# Reading a nanobody interface on a putative phage head-tail adaptor

The target was a putative phage head-tail adaptor from Lactobacillales, or possibly one domain of it: MLKYKPSDFNKKAQFGTTKSGHNPKNGNPIKEFVPQIGLKYAPRTRTMSQQYTIAGTTLEDTILIVIRHNKAVNKKLIVMLPDKTYYDIASISPDDSNNVITYDIVTLKLNTSIK

The starting binder was a 126-residue nanobody (VHH): QVQLVESGGGSVQAGGSLRLSCAASGNTDDLKQLGWFRQAPGKEREGVAALRKLHQPTYYADSVKGRFTVSLDNAKNTVYLQMNSLKPEDTALYYCAATERPIGRFRLSPSPYDYWGQGTQVTVSA

Here is the predicted structure of the unmutated complex.
Amino acid sequence: MLKYKPSDFNKKAQFGTTKSGHNPKNGNPIKEFVPQIGLKYAPRTRTMSQQYTIAGTTLEDTILIVIRHNKAVNKKLIVMLPDKTYYDIASISPDDSNNVITYDIVTLKLNTSIK
Amino acid sequence: QVQLVESGGGSVQAGGSLRLSCAASGNTDDLKQLGWFRQAPGKEREGVAALRKLHQPTYYADSVKGRFTVSLDNAKNTVYLQMNSLKPEDTALYYCAATERPIGRFRLSPSPYDYWGQGTQVTVSA
Repeated sequence: MLKYKPSDFNKKAQFGTTKSGHNPKNGNPIKEFVPQIGLKYAPRTRTMSQQYTIAGTTLEDTILIVIRHNKAVNKKLIVMLPDKTYYDIASISPDDSNNVITYDIVTLKLNTSIK
Repeated sequence: QVQLVESGGGSVQAGGSLRLSCAASGNTDDLKQLGWFRQAPGKEREGVAALRKLHQPTYYADSVKGRFTVSLDNAKNTVYLQMNSLKPEDTALYYCAATERPIGRFRLSPSPYDYWGQGTQVTVSA
């Protein structure tokens, strides 16, 4: 039985980098998101028990998404989700899959410094 | 300019159920997270449950886990709190709250929330 169906990947994330810039109103330094690759992903919601287990740890404020394995995705990239929120990649872990298709679980930590 | 209006409060005997509603109106497109808080007489306001709109993960206070369920109807901009197996300790004024900021930690703390409703009373008798 396949763990994932193509229809599970119905949301799009942008993976990219940042560049230095300045707020045009006040001249303060800002980081700007520079998209490089858009990938479909499946959200992975922790159960109440799983969320309780990570309470008080560095993982408490993270969320999970699933993508097909992609060589261009690494921990240096920033991720923008559809609601225009930005994340650092805390980890990339393989997920169980059938013999042909490899999926990765990407652990995202909120980044509030990007405009 | 977001307005939050709670409804569904009332009186119920212990072991009963209630469903609270919170209708959001105004400039709701930028809301990122909604939560339910409560305040009993003589106590500080405490977080009960929260829901992030993105992917709709949910978060609960230990005291309500397994009994309460928060959910969102995006089409109606309405968040719900289903309260089952109610106890007298659940008696409180219940508030809906929302924020346009994504909350990484402190999802059940009141300080990051920018918008608040007027509250709806829940009374649970023994």

Residues are numbered sequentially along each chain, without an antibody numbering scheme. All structures and outcomes here were predicted by computation, and none was measured.

The site on the target consisted mainly of strands and loops. Its strands supplied K11, Y41, P43, I63, I65, L81, K84, T85, Y87 and L110, its loops supplied E60, D61, P82 and D83, and a helix supplied Y52.

The starting binder used all three CDR loops. K32 in CDR1 lay against target D83 and T85, while H55 in CDR2 rested on target K11, Y41 and P43 and hydrogen-bonded to Y41. CDR3 reached target E60, D61, T85 and L110, and framework residues Y60 and K65 touched target M48. Each variant was made from the best design so far, called the template, and compared with it.

## 1. L54→F

Binder L54, in CDR2, sat against target L81 and D83. The predicted effect of L54→F on binding was a large reduction.

The variant could not be placed on the target with confidence, so its contacts were unknown. Phenylalanine is hydrophobic like leucine, but its larger, rigid ring may not have fitted the space. The template kept L54.

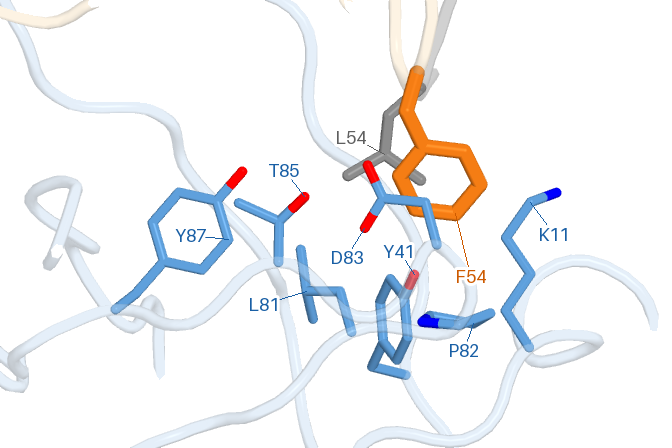
L54→F near target Y41, L81, D83 and T85, with the old side chain gray, the new one orange and target residues blue. In every panel, a dashed line is a polar contact in that particular model; the text counts only contacts that most of the models share.

## 2. G104→A

Binder G104, in CDR3, only grazed target E60, D61 and L110. In the predictions, G104→A appeared to be neutral.

The alanine rested against target D61. There seemed to be room for a methyl group, but little to gain from setting it beside an acidic residue. The mutation was not kept.

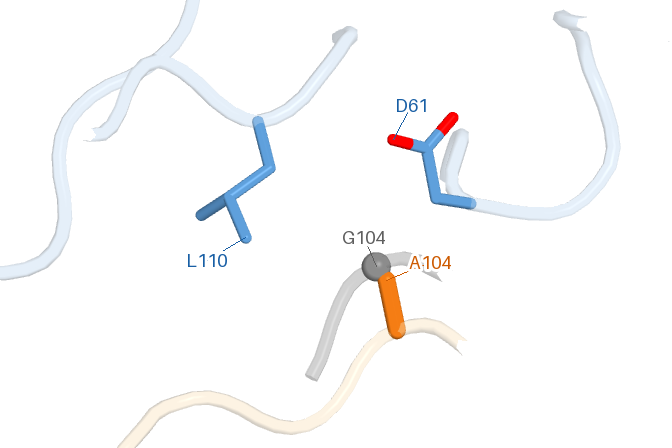
G104→A beside target D61 and L110.

## 3. R105→K

Binder R105, also in CDR3, leaned on target D61. With R105→K, the predicted affinity stayed about where it was.

Lysine made the same contact. Both side chains are long and positively charged, so either plausibly suited the neighboring aspartate. The template retained arginine.

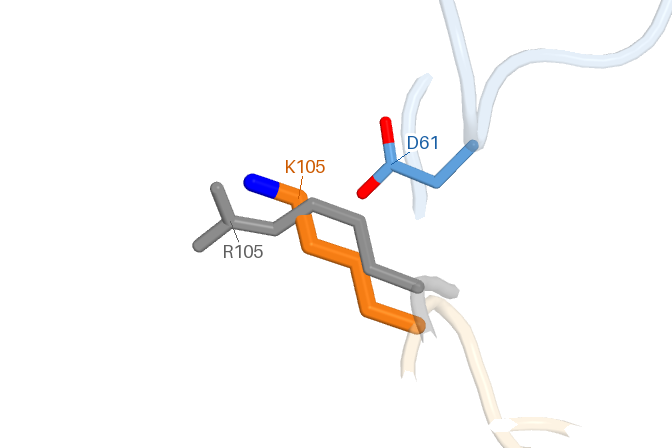
R105→K beside target D61.

## 4. L54→V + P57→L

Both mutations were in the binder's CDR2, where L54 contacted target L81 and D83, and P57 had no consistent partner. If tested, the pair would be expected to come out behind the template.

No reliable binding arrangement emerged. Valine might have shortened a useful contact, or losing proline might have altered the loop, but this variant alone could not separate the two. Neither mutation was kept.

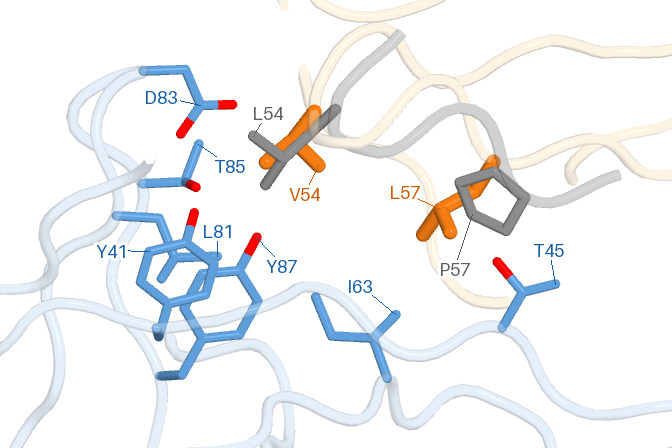
L54→V + P57→L near target T45, I63, L81 and D83.

## 5. R52→I

Binder R52, in CDR2, made only glancing contact with target Y87. On this target, R52→I was predicted to be a probable wash.

Isoleucine found no lasting partner. Elsewhere, binder K32 gained a hydrogen bond to the backbone of target D83 but lost its contact with T85. Binder R107 came to rest on target D61 and hydrogen-bonded to its backbone. These shifts apparently added up to little, and the arginine seemed dispensable. The template was unchanged.

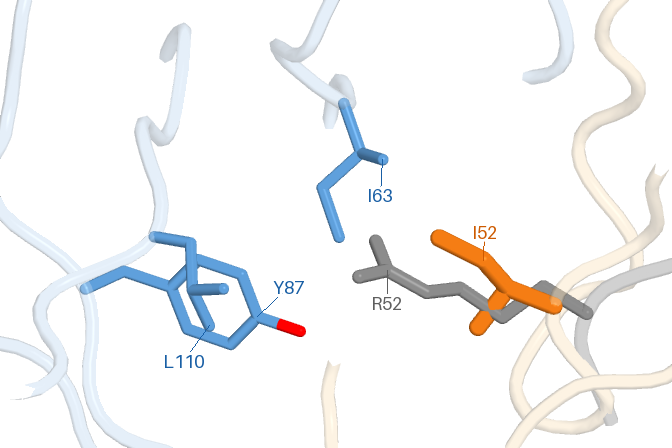
R52→I near target I63, Y87 and L110.

## 6. L54→V

This variant changed only binder L54, the CDR2 residue lying on target L81 and D83. Judged against the template, the computed effect on binding was a large reduction.

Again the complex could not be modelled confidently. Valine is shorter than leucine and branches closer to the backbone, so it may have failed to reach target L81. With both a larger and a smaller hydrophobic residue faring badly, the position seemed to need leucine's particular shape. This mutation could also have accounted for the loss in variant 4. L54 stayed.

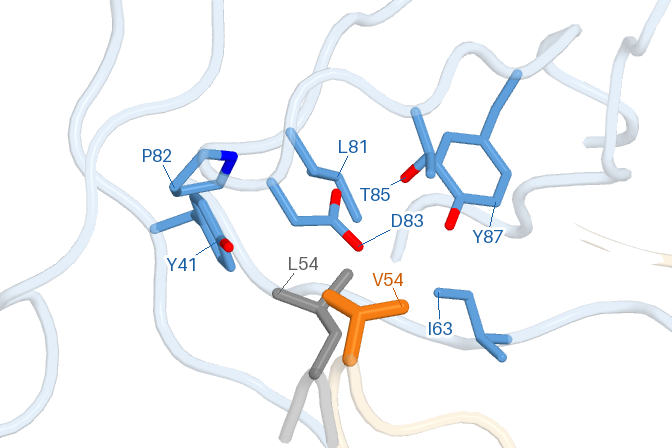
L54→V near target L81, P82, D83 and Y87.

## 7. I103→L + P112→Q

In the binder's CDR3, I103 just brushed target L110, and P112 had no regular contact with the target. According to the predictions, I103→L + P112→Q appeared to boost binding.

Neither new residue touched the target consistently, so the contacts did not explain the gain. A change in the shape or flexibility of CDR3 was possible, but neither mutation could be credited individually. Both were carried into the new template.

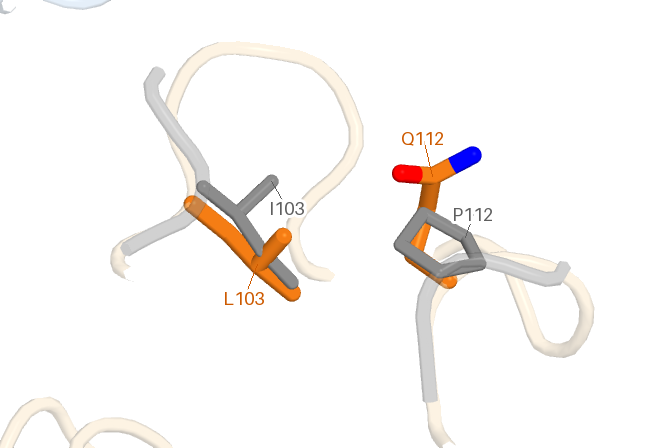
I103→L + P112→Q, with no target residue close enough to be drawn.

## 8. P57→I

In the new template, binder P57 of CDR2 lightly touched target T45. With P57→I, the predicted affinity rose.

Isoleucine settled against target I63, while binder K65 lost its framework contact with target M48. Bringing two aliphatic side chains together shields them from water, which probably outweighed that loss. Leucine had been tried here only alongside the damaging L54→V, so its own value remained unknown. I57 joined the template.

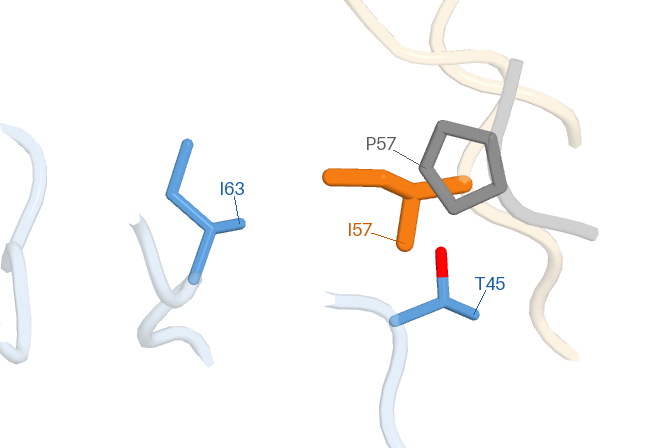
P57→I near target T45 and I63.

## 9. R107→L

Binder R107, in CDR3, formed a salt bridge with target E60 in this template. In a test, R107→L would be expected to finish behind the template.

Leucine made no persistent contact with the target. It could neither pair with a carboxylate nor donate side-chain hydrogen bonds, which likely made it a poor match for this acidic loop. R107 was retained.

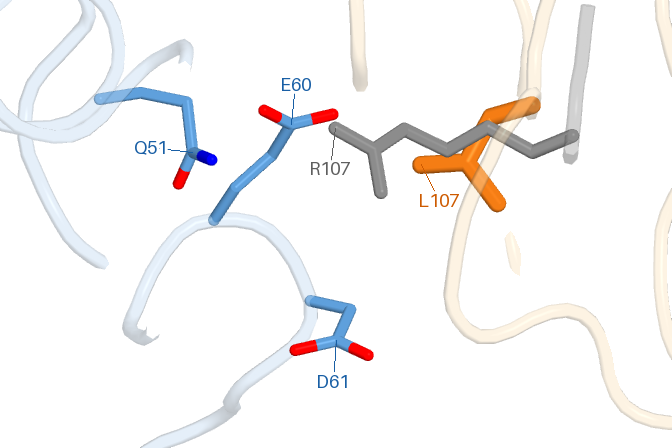
R107→L near target Q51, E60 and D61.

## 10. R105→K

By this stage, binder R105 both lay against target D61 and made a backbone hydrogen bond with it. The prediction for R105→K on this template was again a probable wash.

Lysine kept only a faint contact with D61. That this cost so little suggested that the precise contacts at position 105 mattered only modestly, at least while a positive charge remained. The template kept R105.

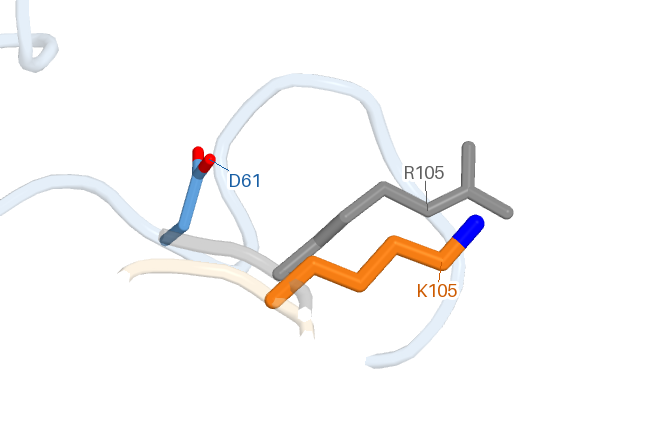
R105→K on the updated template, beside target D61.

## 11. P102→E + R107→G

Two CDR3 residues of the binder changed: P102, which rested on target T85 and L110, and R107, the salt-bridge partner of target E60. The modelled effect on binding was a large reduction.

The variant had no dependable placement on the target. Glutamate put a negative charge where proline had met a partly hydrophobic surface, and glycine removed a positive charge facing an acidic loop. Both could also have loosened CDR3. Their shares of the loss were unresolved, and both were discarded.

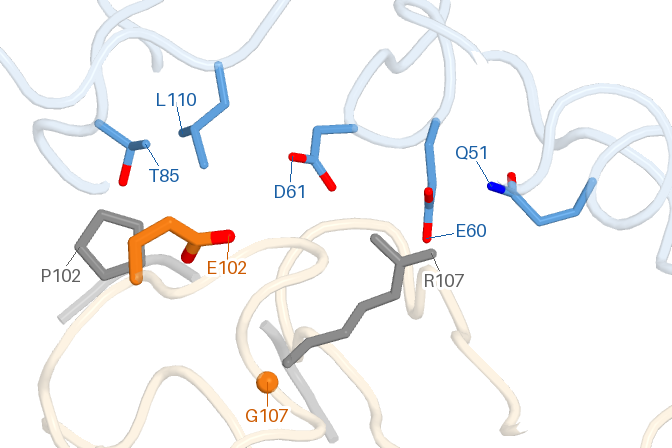
P102→E + R107→G near target E60, D61, T85 and L110.

## 12. P102→F

Here binder P102, seated on target T85 and L110, was mutated alone. In the calculations, P102→F appeared to compromise binding severely.

Phenylalanine still touched both residues, so the contacts alone did not account for the drop. Proline is compact and restrains the backbone, and it may have held CDR3 in a shape that suited the target. That reading also fitted the loss in variant 11, where glutamate replaced it. P102 stayed.

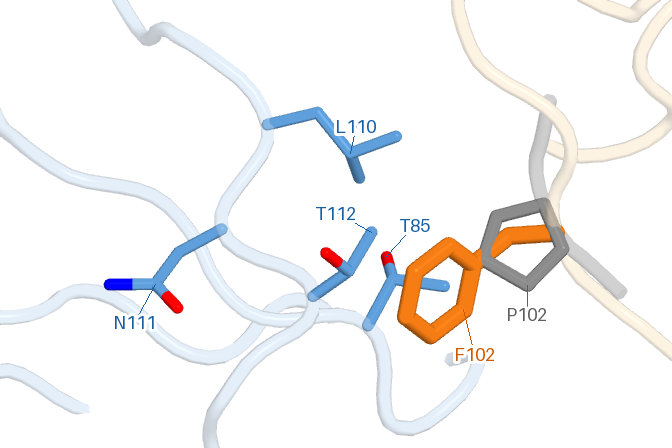
P102→F near target T85, L110, N111 and T112.

## 13. L103→V

Binder L103, in CDR3, skimmed target L110 in the current template. With L103→V, the computed affinity remained roughly unchanged.

Valine had no stable contact with the target. Unlike the leucine at position 54, this one seemed peripheral enough to be shortened at little cost. The template kept L103.

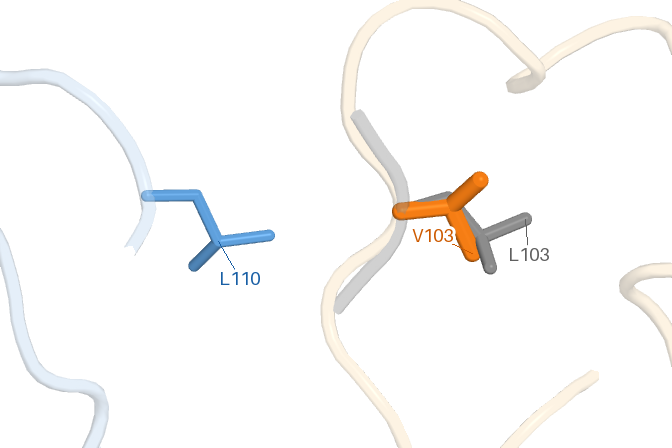
L103→V near target L110.

## 14. R52→M

Binder R52 of CDR2 now formed a salt bridge with target D83 and hydrogen bonds with target T85 and Y87. If tested, R52→M would be expected to come out ahead of the template.

Methionine gave up those polar interactions and lay against target I63. Binder L54 gained a contact with target P82, and binder K32 exchanged its contact with target T85 for a hydrogen bond to the backbone of D83.

Burying a charge costs favorable interactions with water, so arginine's bonds may have been worth less than they looked. Methionine's long, flexible side chain reached I63, which isoleucine had not done in variant 5. That could explain their different outcomes, although the templates also differed. M52 was carried forward.

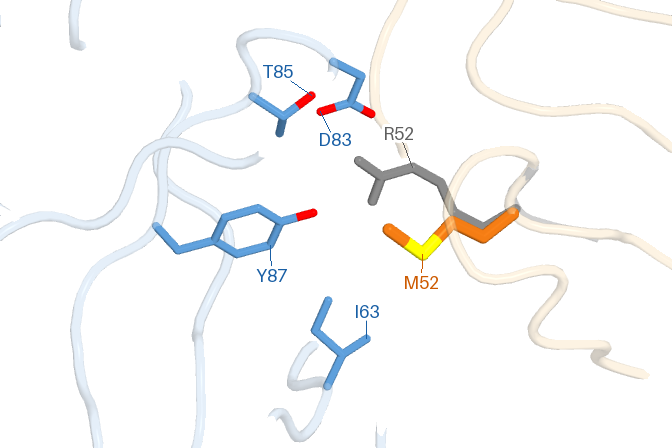
R52→M among target I63, D83, T85 and Y87.

## 15. G104→N

Binder G104, in CDR3, lay at the fringe of target D61 and L110. G104→N was predicted to be a probable wash.

Asparagine merely grazed D61. Like alanine earlier, it seemed to be accommodated without adding anything useful, and glycine was retained.

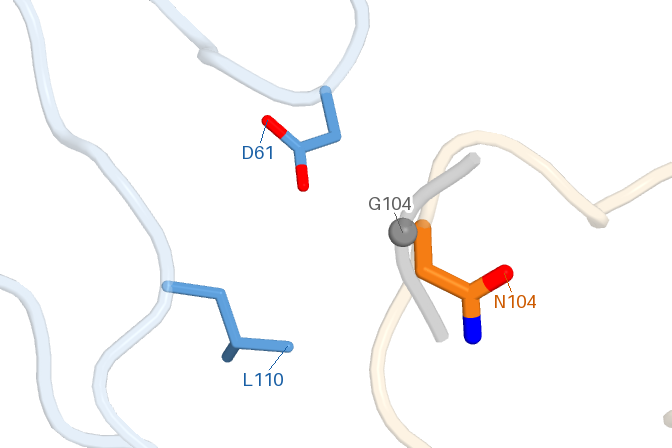
G104→N beside target D61 and L110.

## What the target favored

The best design was variant 14, which carried R52→M + P57→I + I103→L + P112→Q. It was predicted to bind far better than the starting nanobody, and its interface was modelled with confidence.

Its sequence was: QVQLVESGGGSVQAGGSLRLSCAASGNTDDLKQLGWFRQAPGKEREGVAALMKLHQITYYADSVKGRFTVSLDNAKNTVYLQMNSLKPEDTALYYCAATERPLGRFRLSPSQYDYWGQGTQVTVSA

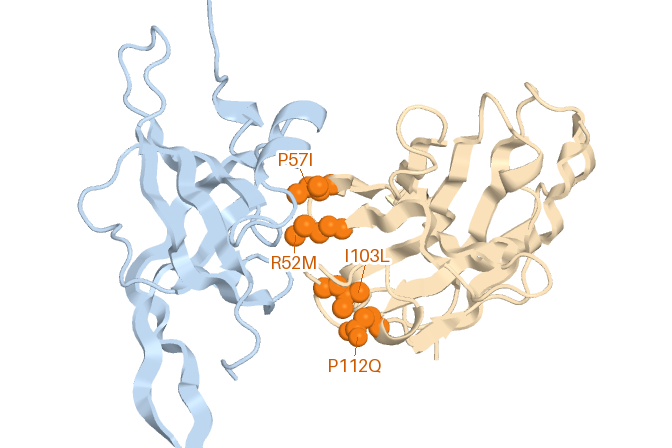
The final complex, with the target pale blue, the binder pale orange and the side chains that differ from the start shown as orange spheres.

The predictions favored hydrophobic contact from CDR2: leucine at binder position 54 against target L81, P82 and D83, and methionine at 52 with isoleucine at 57 against target I63. Binder H55 kept its place on target K11, Y41 and P43, and binder K32 stayed on target D83, although neither was mutated to test its importance.

In CDR3, the predictions favored proline at 102 against target T85 and L110, and arginine over leucine at 107, even though R107 had no clear contact in the final model. Position 105 accepted either arginine or lysine near target D61, and position 104 tolerated small residues. L103 and Q112 helped as a pair, for reasons the contacts did not reveal.

The changes to avoid, by these predictions, were enlarging or shortening binder L54, replacing P102 with a bulky ring, and removing the positive charge at 107 near the target's acidic E60 and D61 loop.